The target is a type III secretion system chaperone from Pandoraea.

Target sequence: MNYTYVQEIVAACCRHASPQHLFSDDNVAELPVDDGSTLAFEITDDALLVMRIFANSQSDGAELLALLEIANASHGWYLGISPGFSDHDQRPMLFVRLDDSEIDFASVQCAIDTLNEAYRRWQHRVAMRDANSSDI

Starting nanobody, numbered sequentially along the chain: QVQLQESGGGLVQAGGSLRLSCKASGITLSLLLMTWYRQAPGKERELVALILTDGQTVTVDSVKGRFTISRDNVQNTVYLEMNNLKPEDTAVYYCNALRFYYGNNYWGQGTQVTVSS

Modelled complex:
């Protein structure tokens, strides 16, 4: 793994001026999104994890079902996504794992875009369930 | 090494019942999000039911009231109780375990359920 190269690619994809300030000593970067979610990156020995971490709220079973349905549906997409939980506060998340050999600007941008679309679909599914529940 | 083994599938007539089991080794199921999926021939795999670590369960609308997911922590096993089975329930059923942290995702080999009319 070339950590400096990967940090520079991620900073470029996120339009961040300083790769060194973006990443912690643990090779983790977290960028809050206006919708309350977090776009996060973790560089390991053999991969880059690109993560969309959901807002810190108690997981509703129905919201978690929607998250798992989106992740499952992505199986047929160009870039599949996986469900997970954040390490320290156990927030639900969706993520893409890019192996060391796959990491470039295009692959990282594709992962970010895929996770953004997946989160938008999750928001829509949750909103449609709320509309149906309030259908008097 | 982590292994999930489904069992309890088979051939049953419409209106019948089956109980699927997913027994784990190498990992403690009570610490995991456990999910049942199914895949019919020529169709996309779909969620059926899930059980959270706190014991809360959720089922999809197409099987609500007919299928029940449960967990036995002593036997380290998750069950899917299927009642009032219909031909459209015919599929291979897979159990899945999602570990907290790092997103490790484990799958069983699947068990066939066939519902004849």
């Amino acid at each position: 793994m070339n950590y400096t190269y990967v940090q520079e690619i991620v900073a470029a994809c996120c339009r961040h001026a300083s790769p060194q300030h973006l990443f912690s000593d643990d090779n983790v970067a977290e960028l809050p999104v206006d919708d309350g979610s977090t776009l996060a990156f973790e560089i390991t020995d053999d991969a880059l994890l690109v993560m969309r971490i959901f807002a810190n709220s108690q997981s509703d079973g129905a919201e978690l079902l929607a998250l798992l349905e989106i992740a499952n549906a992505s199986h047929g997409w160009y870039l599949g996504i996986s469900p997970g939980f954040s390490d320290h506060d156990q927030r639900p998340m969706l993520f893409v794992r890019l192996d060391d050999s796959e990491i470039d600007f295009a692959s990282v941008q594709c992962a970010i875009d895929t996770l953004n679309e997946a989160y938008r679909r999750w928001q829509h599914r949750v909103a449609m369930r709320d509309a149906n529940s309030s259908d008097i | 090494q982590v292994q999930l083994q489904e069992s309890g599938g088979g051939l049953v007539q419409a209106g019948g019942s089956l109980r699927l089991s997913c027994k784990a080794s190498g990992i403690t199921l009570s610490l995991l999000l456990m999910t049942w999926y199914r895949q019919a021939p020529g169709k996309e795999r779909e969620l059926v039911a899930l059980i959270l670590t706190d014991g809360q369960t959720v089922t999809v609308d197409s099987v609500k009231g007919r299928f029940t997911i449960s967990r036995d922590n002593v036997q380290n096993t998750v069950y899917l109780e299927m009642n009032n089975l219909k031909p459209e329930d015919t599929a291979v059923y897979y159990c899945n375990a999602l570990r907290f942290y790092y997103g490790n995702n484990y799958w069983g080999q699947g068990t066939q359920v066939t519902v004849s009319s």

The structures and binding effects described here may be plausible, but all are computed and none is measured.

The first mutant combines L33F and T35D in the binder's CDR1, and it comes out far behind the starting design in the prediction. Originally, Leu33 packs against the target's Leu68 and Phe85, while Thr35 only grazes Leu68. The mutant has no reliable placement on the target. A bulkier ring and a charge beside this hydrophobic patch are both possible causes.

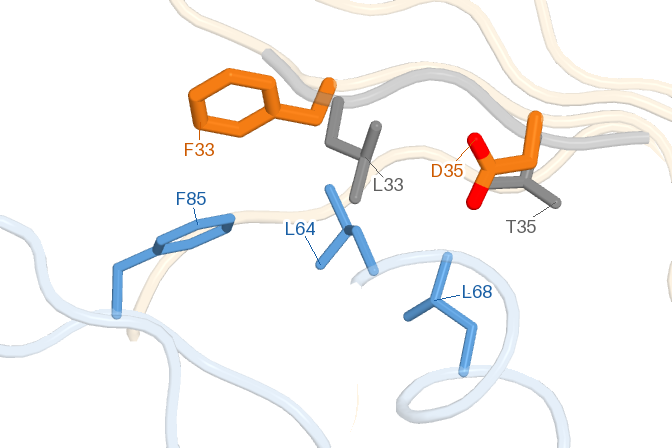
L33F and T35D, laid onto the earlier design's pose near target Leu64, Leu68 and Phe85, with old side chains gray, new ones orange and target residues blue. Only one of the repeated predictions is pictured each time, with dashes for its possible hydrogen bonds; the text follows the consensus of the predictions, so the two can differ.

L98G, in CDR3, leaves the prediction far behind the start. The binder's Leu98 rests on Pro83 and Phe85 in a target strand, and with glycine there the complex cannot be modelled with confidence. Losing the side chain probably empties a hydrophobic contact and may also loosen the loop.

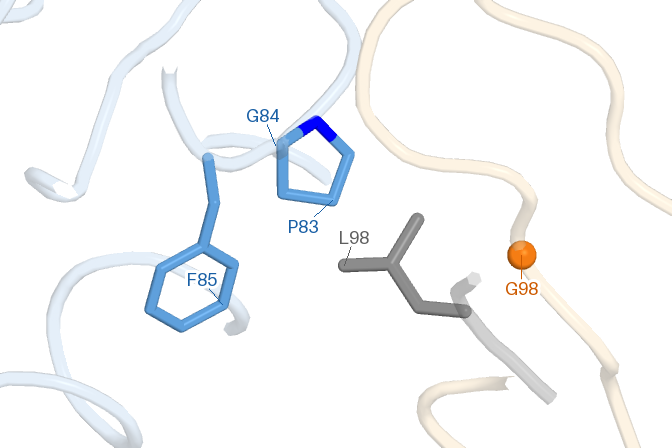
L98G near target Pro83, Gly84 and Phe85.

With L50F in CDR2 and F100M in CDR3, the prediction comes out about level. The binder's Leu50 touches only target Leu65, whereas Phe50 also reaches Leu64 and Leu68 on the same helix. Met100 keeps the contact with target Phe85, and binder Tyr101 picks up target Ser86. Possibly offsetting these gains, the binder loses Gln56's hydrogen bond to the target's Gly61 backbone, along with the packing of Leu47 on target Glu69 and Val60 on target Leu65.

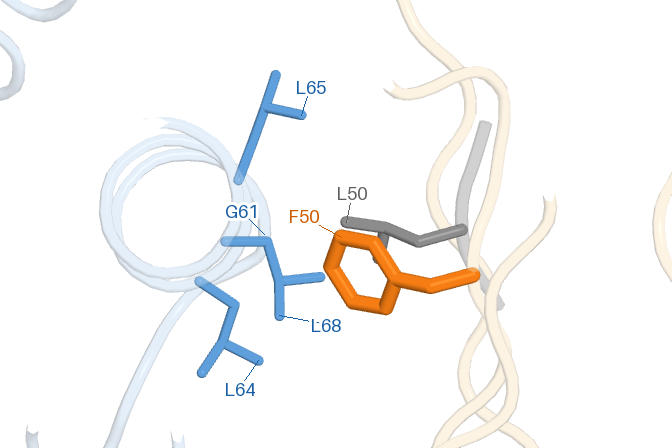
L50F near target Gly61, Leu64, Leu65 and Leu68.

Pairing L33W with F100Y puts the mutant far behind in the prediction. Both original residues lean on target Phe85, with Leu33 also meeting target Leu68, but no dependable pose emerges after the change. Tryptophan adds much more bulk than tyrosine's hydroxyl does, so crowding at position 33 is the likelier explanation.

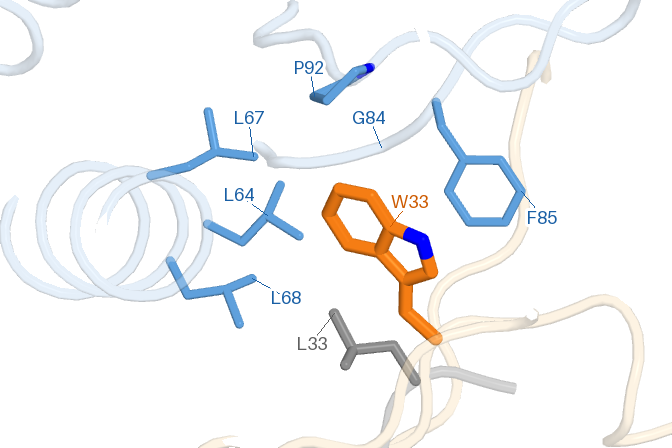
L33W near target Leu64, Leu67, Leu68, Gly84, Phe85 and Pro92.

T35W together with F100L comes out far behind in the prediction. A small threonine at the edge of target Leu68 becomes a large indole, and the binder's ring against target Phe85 becomes a branched chain. The mutant's placement is too uncertain to show whether crowding or lost packing matters more.

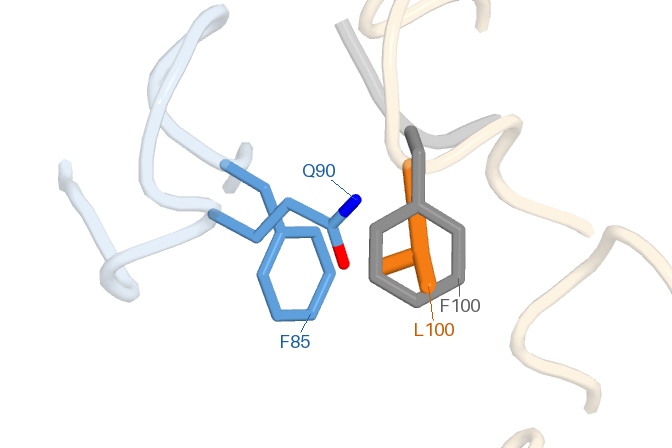
F100L, laid onto the earlier design's pose near target Phe85 and Gln90.

For L98I with F100Y, the prediction is roughly even with the start. Ile98 covers target Pro83 and Phe85 as leucine does, suggesting that a similar hydrophobic side chain can serve here. Tyr100 retains target Phe85 and adds Gln90, and binder Tyr102 forms a backbone-to-backbone hydrogen bond with Phe85. The extra contacts bring no clear advantage, so the starting design stays.

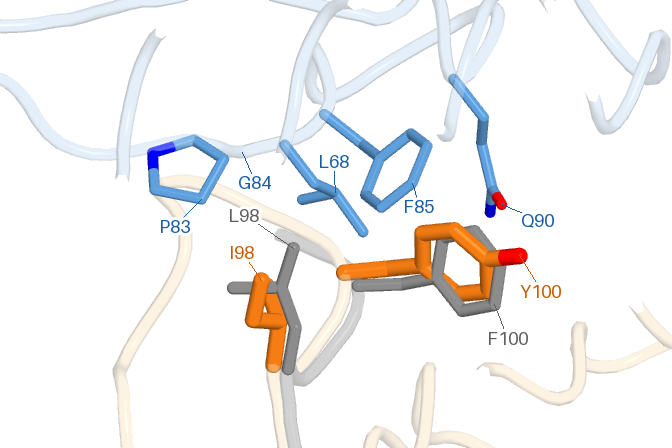
L98I and F100Y near target Leu68, Pro83, Gly84, Phe85 and Gln90.

F100Y and Y102G, both in CDR3, come out ahead in the prediction. Tyr100 packs on target Phe85 just as phenylalanine does. The old Tyr102 only brushes target Phe85, Asp87 and Phe95, and Gly102 is merely close to Asp87. These contacts do not explain the gain, though glycine may help the loop settle beside the target strand. Both mutations are carried forward in the best design so far.

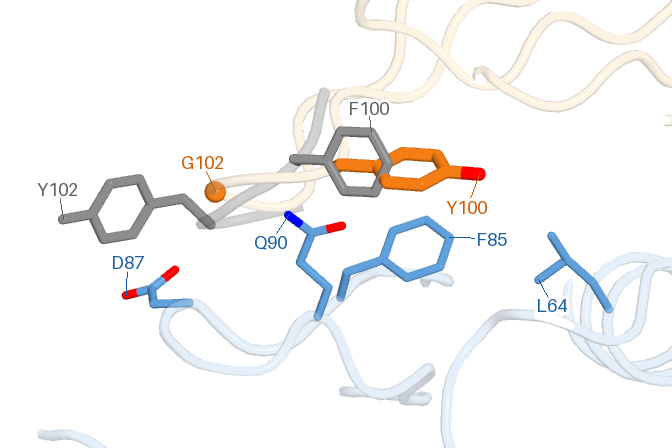
F100Y and Y102G near target Leu64, Phe85, Asp87 and Gln90.

Adding V58I in CDR2 and Y101N in CDR3 leaves the prediction about level with that design. Ile58 sits on target Gly61 and Leu65, as valine does. Asn101 gives up tyrosine's packing on target Gln90 and hardly reaches Phe85 or Asp87, and binder Val60 leaves target Leu65. In exchange, the binder gains hydrogen bonds from Arg45 to target His75 and between the backbones of Gly102 and target Phe85, while its Leu98 meets target Gly84. Neither mutation is kept.

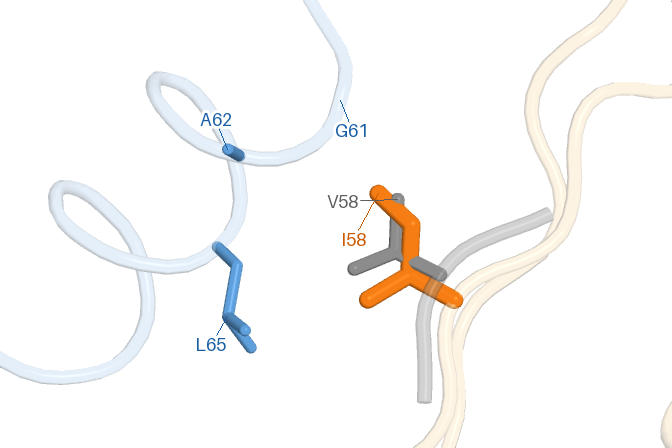
V58I near target Gly61, Ala62 and Leu65.

The single mutation L33H falls far behind the best design so far in the prediction. In that design, binder Leu33 touches target Leu64, Leu68 and Phe85, but histidine loses Leu68. Its neighbours rearrange: binder Leu50 shifts from target Leu65 to Leu64, Leu98 picks up target Leu68, and framework Leu47 loses target Asn72. A flat, polar ring probably fits this hydrophobic patch less well than leucine.

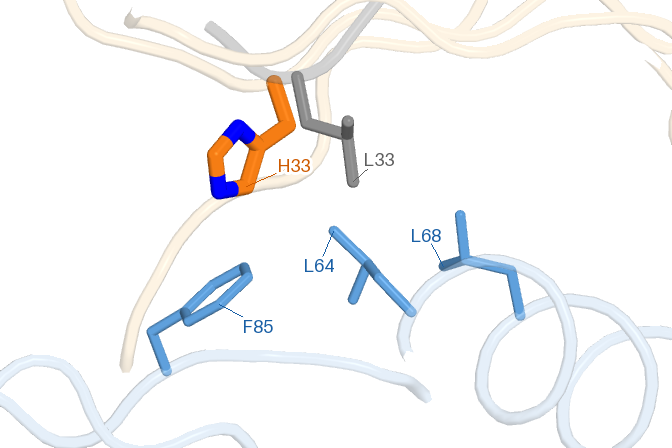
L33H near target Leu64, Leu68 and Phe85.

L52R in CDR2, combined with the reversion Y100F, comes out far behind in the prediction. The binder's Leu52 packs on target Gly61 and Leu64. Arginine keeps Leu64 and hydrogen-bonds to the target's Ser59 backbone, but binder Gln56 loses its bond to Gly61. Phe100 still lies on target Phe85. A long, charged side chain may disturb CDR2's fit against the helix, although the missing tyrosine hydroxyl could contribute too.

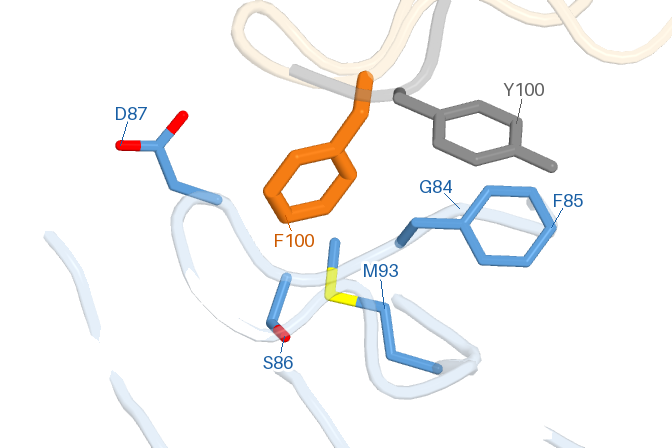
Y100F near target Gly84, Phe85, Ser86, Asp87 and Met93, with the old binder laid onto the new pose.

With L33P and L50I, the mutant lands far behind in the prediction. The two binder leucines together cover target Leu64, Leu65, Leu68 and Phe85, and their replacements yield no trustworthy model of the complex. Proline shortens the side chain and removes a backbone hydrogen-bond donor, while isoleucine branches closer to the backbone. Either could spoil the fit despite being nonpolar.

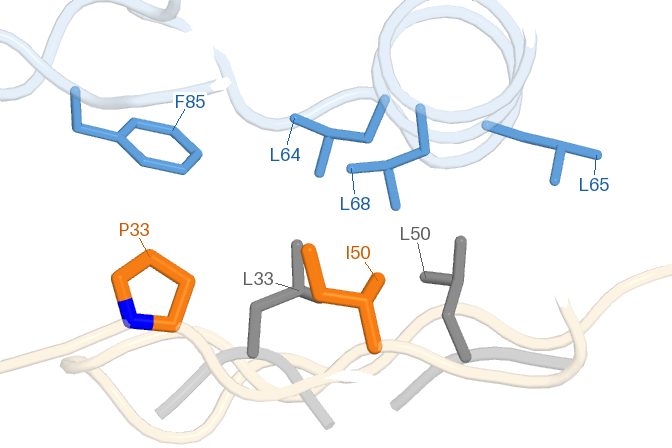
L50I and L33P near target Leu64, Leu65, Leu68 and Phe85.

R99Y and G103P, both in CDR3, move the prediction ahead. Tyr99, like the arginine it replaces, scarcely meets target Phe85. Gly103 only skims target Pro83, Gly84 and Phe95, whereas Pro103 packs on Leu49 and Phe95 in the target's strands, although binder Leu33 loses target Leu68. Proline plausibly adds hydrophobic contact and stiffens the loop, but its effect cannot be separated from that of Tyr99. Both join the best design so far.

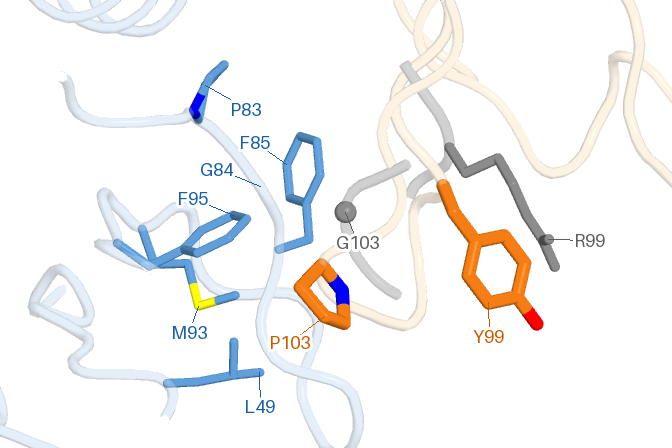
G103P and R99Y near target Leu49, Pro83, Gly84, Phe85, Met93 and Phe95.

V58Y with Y100F comes out behind this updated design in the prediction. The binder's Val58 contacts target Gly61 and Leu65, but tyrosine trades Leu65 for Ala62. Phe100 stays on target Phe85, while binder Leu47 loses target Asn72 and Pro103 loses target Leu49. The large ring at position 58 may nudge the binder out of place, though the reversion at 100 could share the blame.

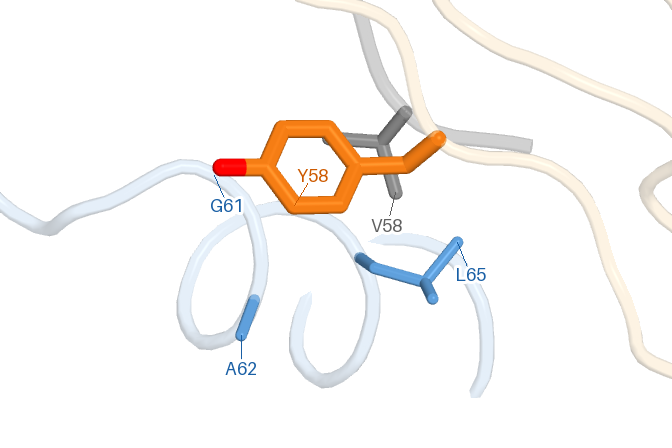
V58Y near target Gly61, Ala62 and Leu65.

N105Q, toward the end of CDR3, comes out ahead in the prediction. The binder's Asn105 falls just short of packing on target Pro83, and glutamine makes that contact. Its extra methylene probably supplies the reach while keeping a polar amide at the tip. The mutation is carried forward.

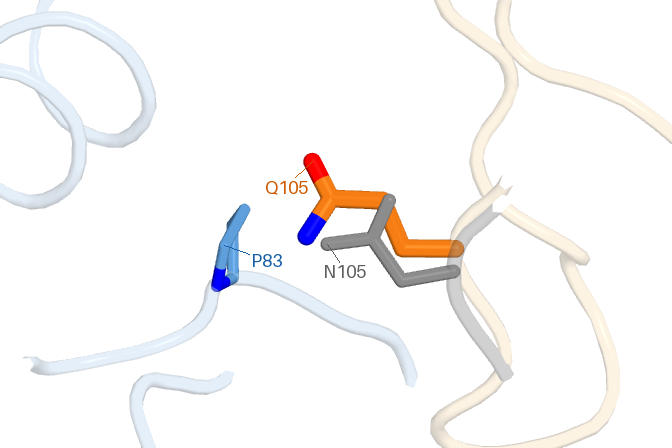
N105Q near target Pro83.

G102D sends the prediction far behind. In the best design so far, binder Gly102 makes a backbone-to-backbone hydrogen bond with target Phe85. Asp102 holds no lasting contact with the target, and a new contact between binder Leu52 and target Gly61 does not compensate. Since tyrosine also forms this bond in an earlier mutant, having a side chain is unlikely to be the whole problem. Repulsion from the target's nearby Asp87 is a plausible cause.

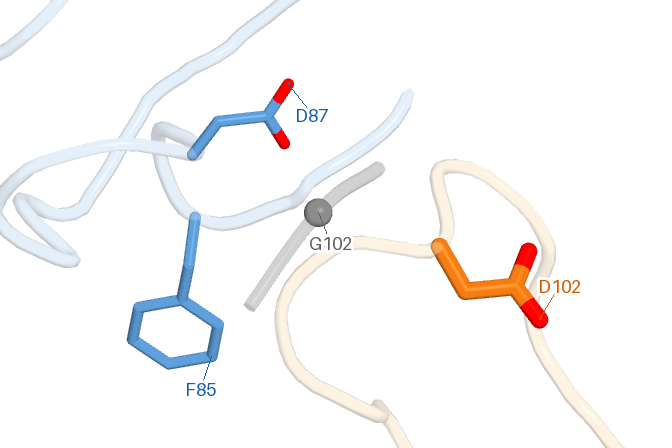
G102D near target Phe85 and Asp87.

Y100P comes out far behind the best design so far in the prediction. The binder's Tyr100 packs on target Phe85, while proline makes only glancing contact with Phe85 and Gln90. Binder Tyr101 and the Gly102 backbone gain contacts with target Asp87, suggesting a shifted loop. Proline is probably too short to cover Phe85, and it may force an unsuitable bend here.

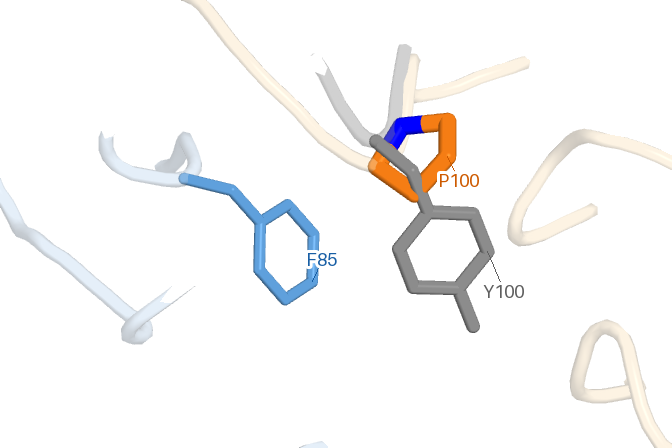
Y100P near target Phe85.

The best design overall is the N105Q mutant, which also carries R99Y, F100Y, Y102G and G103P. All its changes lie in CDR3, and it comes out far ahead of the start in the prediction, with a confidently modelled interface.

Final sequence: QVQLQESGGGLVQAGGSLRLSCKASGITLSLLLMTWYRQAPGKERELVALILTDGQTVTVDSVKGRFTISRDNVQNTVYLEMNNLKPEDTAVYYCNALYYYGPNQYWGQGTQVTVSS

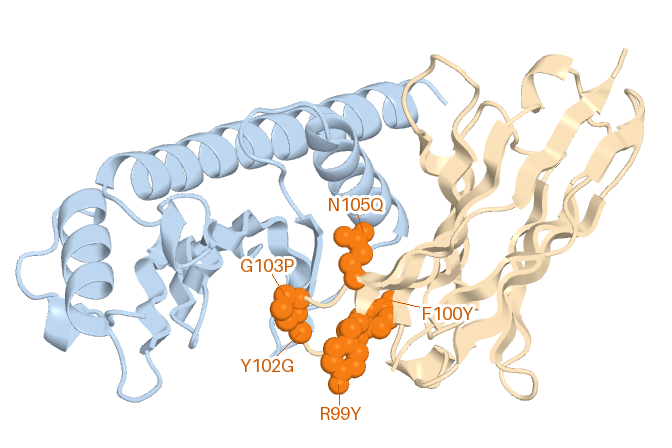
The whole final complex, with the target pale blue, the binder pale orange and side chains that differ from the start shown as orange spheres.

The predictions favor a binder that covers both the target's helical face, from Gly61 to Asn72, and its strand surface around Pro83, Phe85 and Phe95. On the helical face, they favor keeping medium-sized hydrophobic side chains: binder Leu47, Leu50 and Val58 on target Leu65, and Leu52 on target Leu64. Around these, binder Tyr37 packs on target Asn72, Arg45 hydrogen-bonds to it, and Gln56 bonds to the target's Gly61 backbone.

Target Phe85 is the hub of the strand surface. The predictions favor meeting it with leucine at binder position 33, leucine or possibly isoleucine at 98, and a sizeable side chain such as tyrosine at 100. They also favor glycine at 102 with its backbone bonded to target Phe85, proline at 103 against target Phe95, and glutamine at 105 reaching target Pro83. Of the retained mutations, only N105Q is tested alone.

The clearest things to avoid, as predicted from single mutations, are histidine at binder position 33, glycine at 98, proline at 100 and aspartate at 102. Paired mutations add a weaker warning against other replacements for Leu33, bulk or charge at 35, arginine at 52 and a large ring at 58.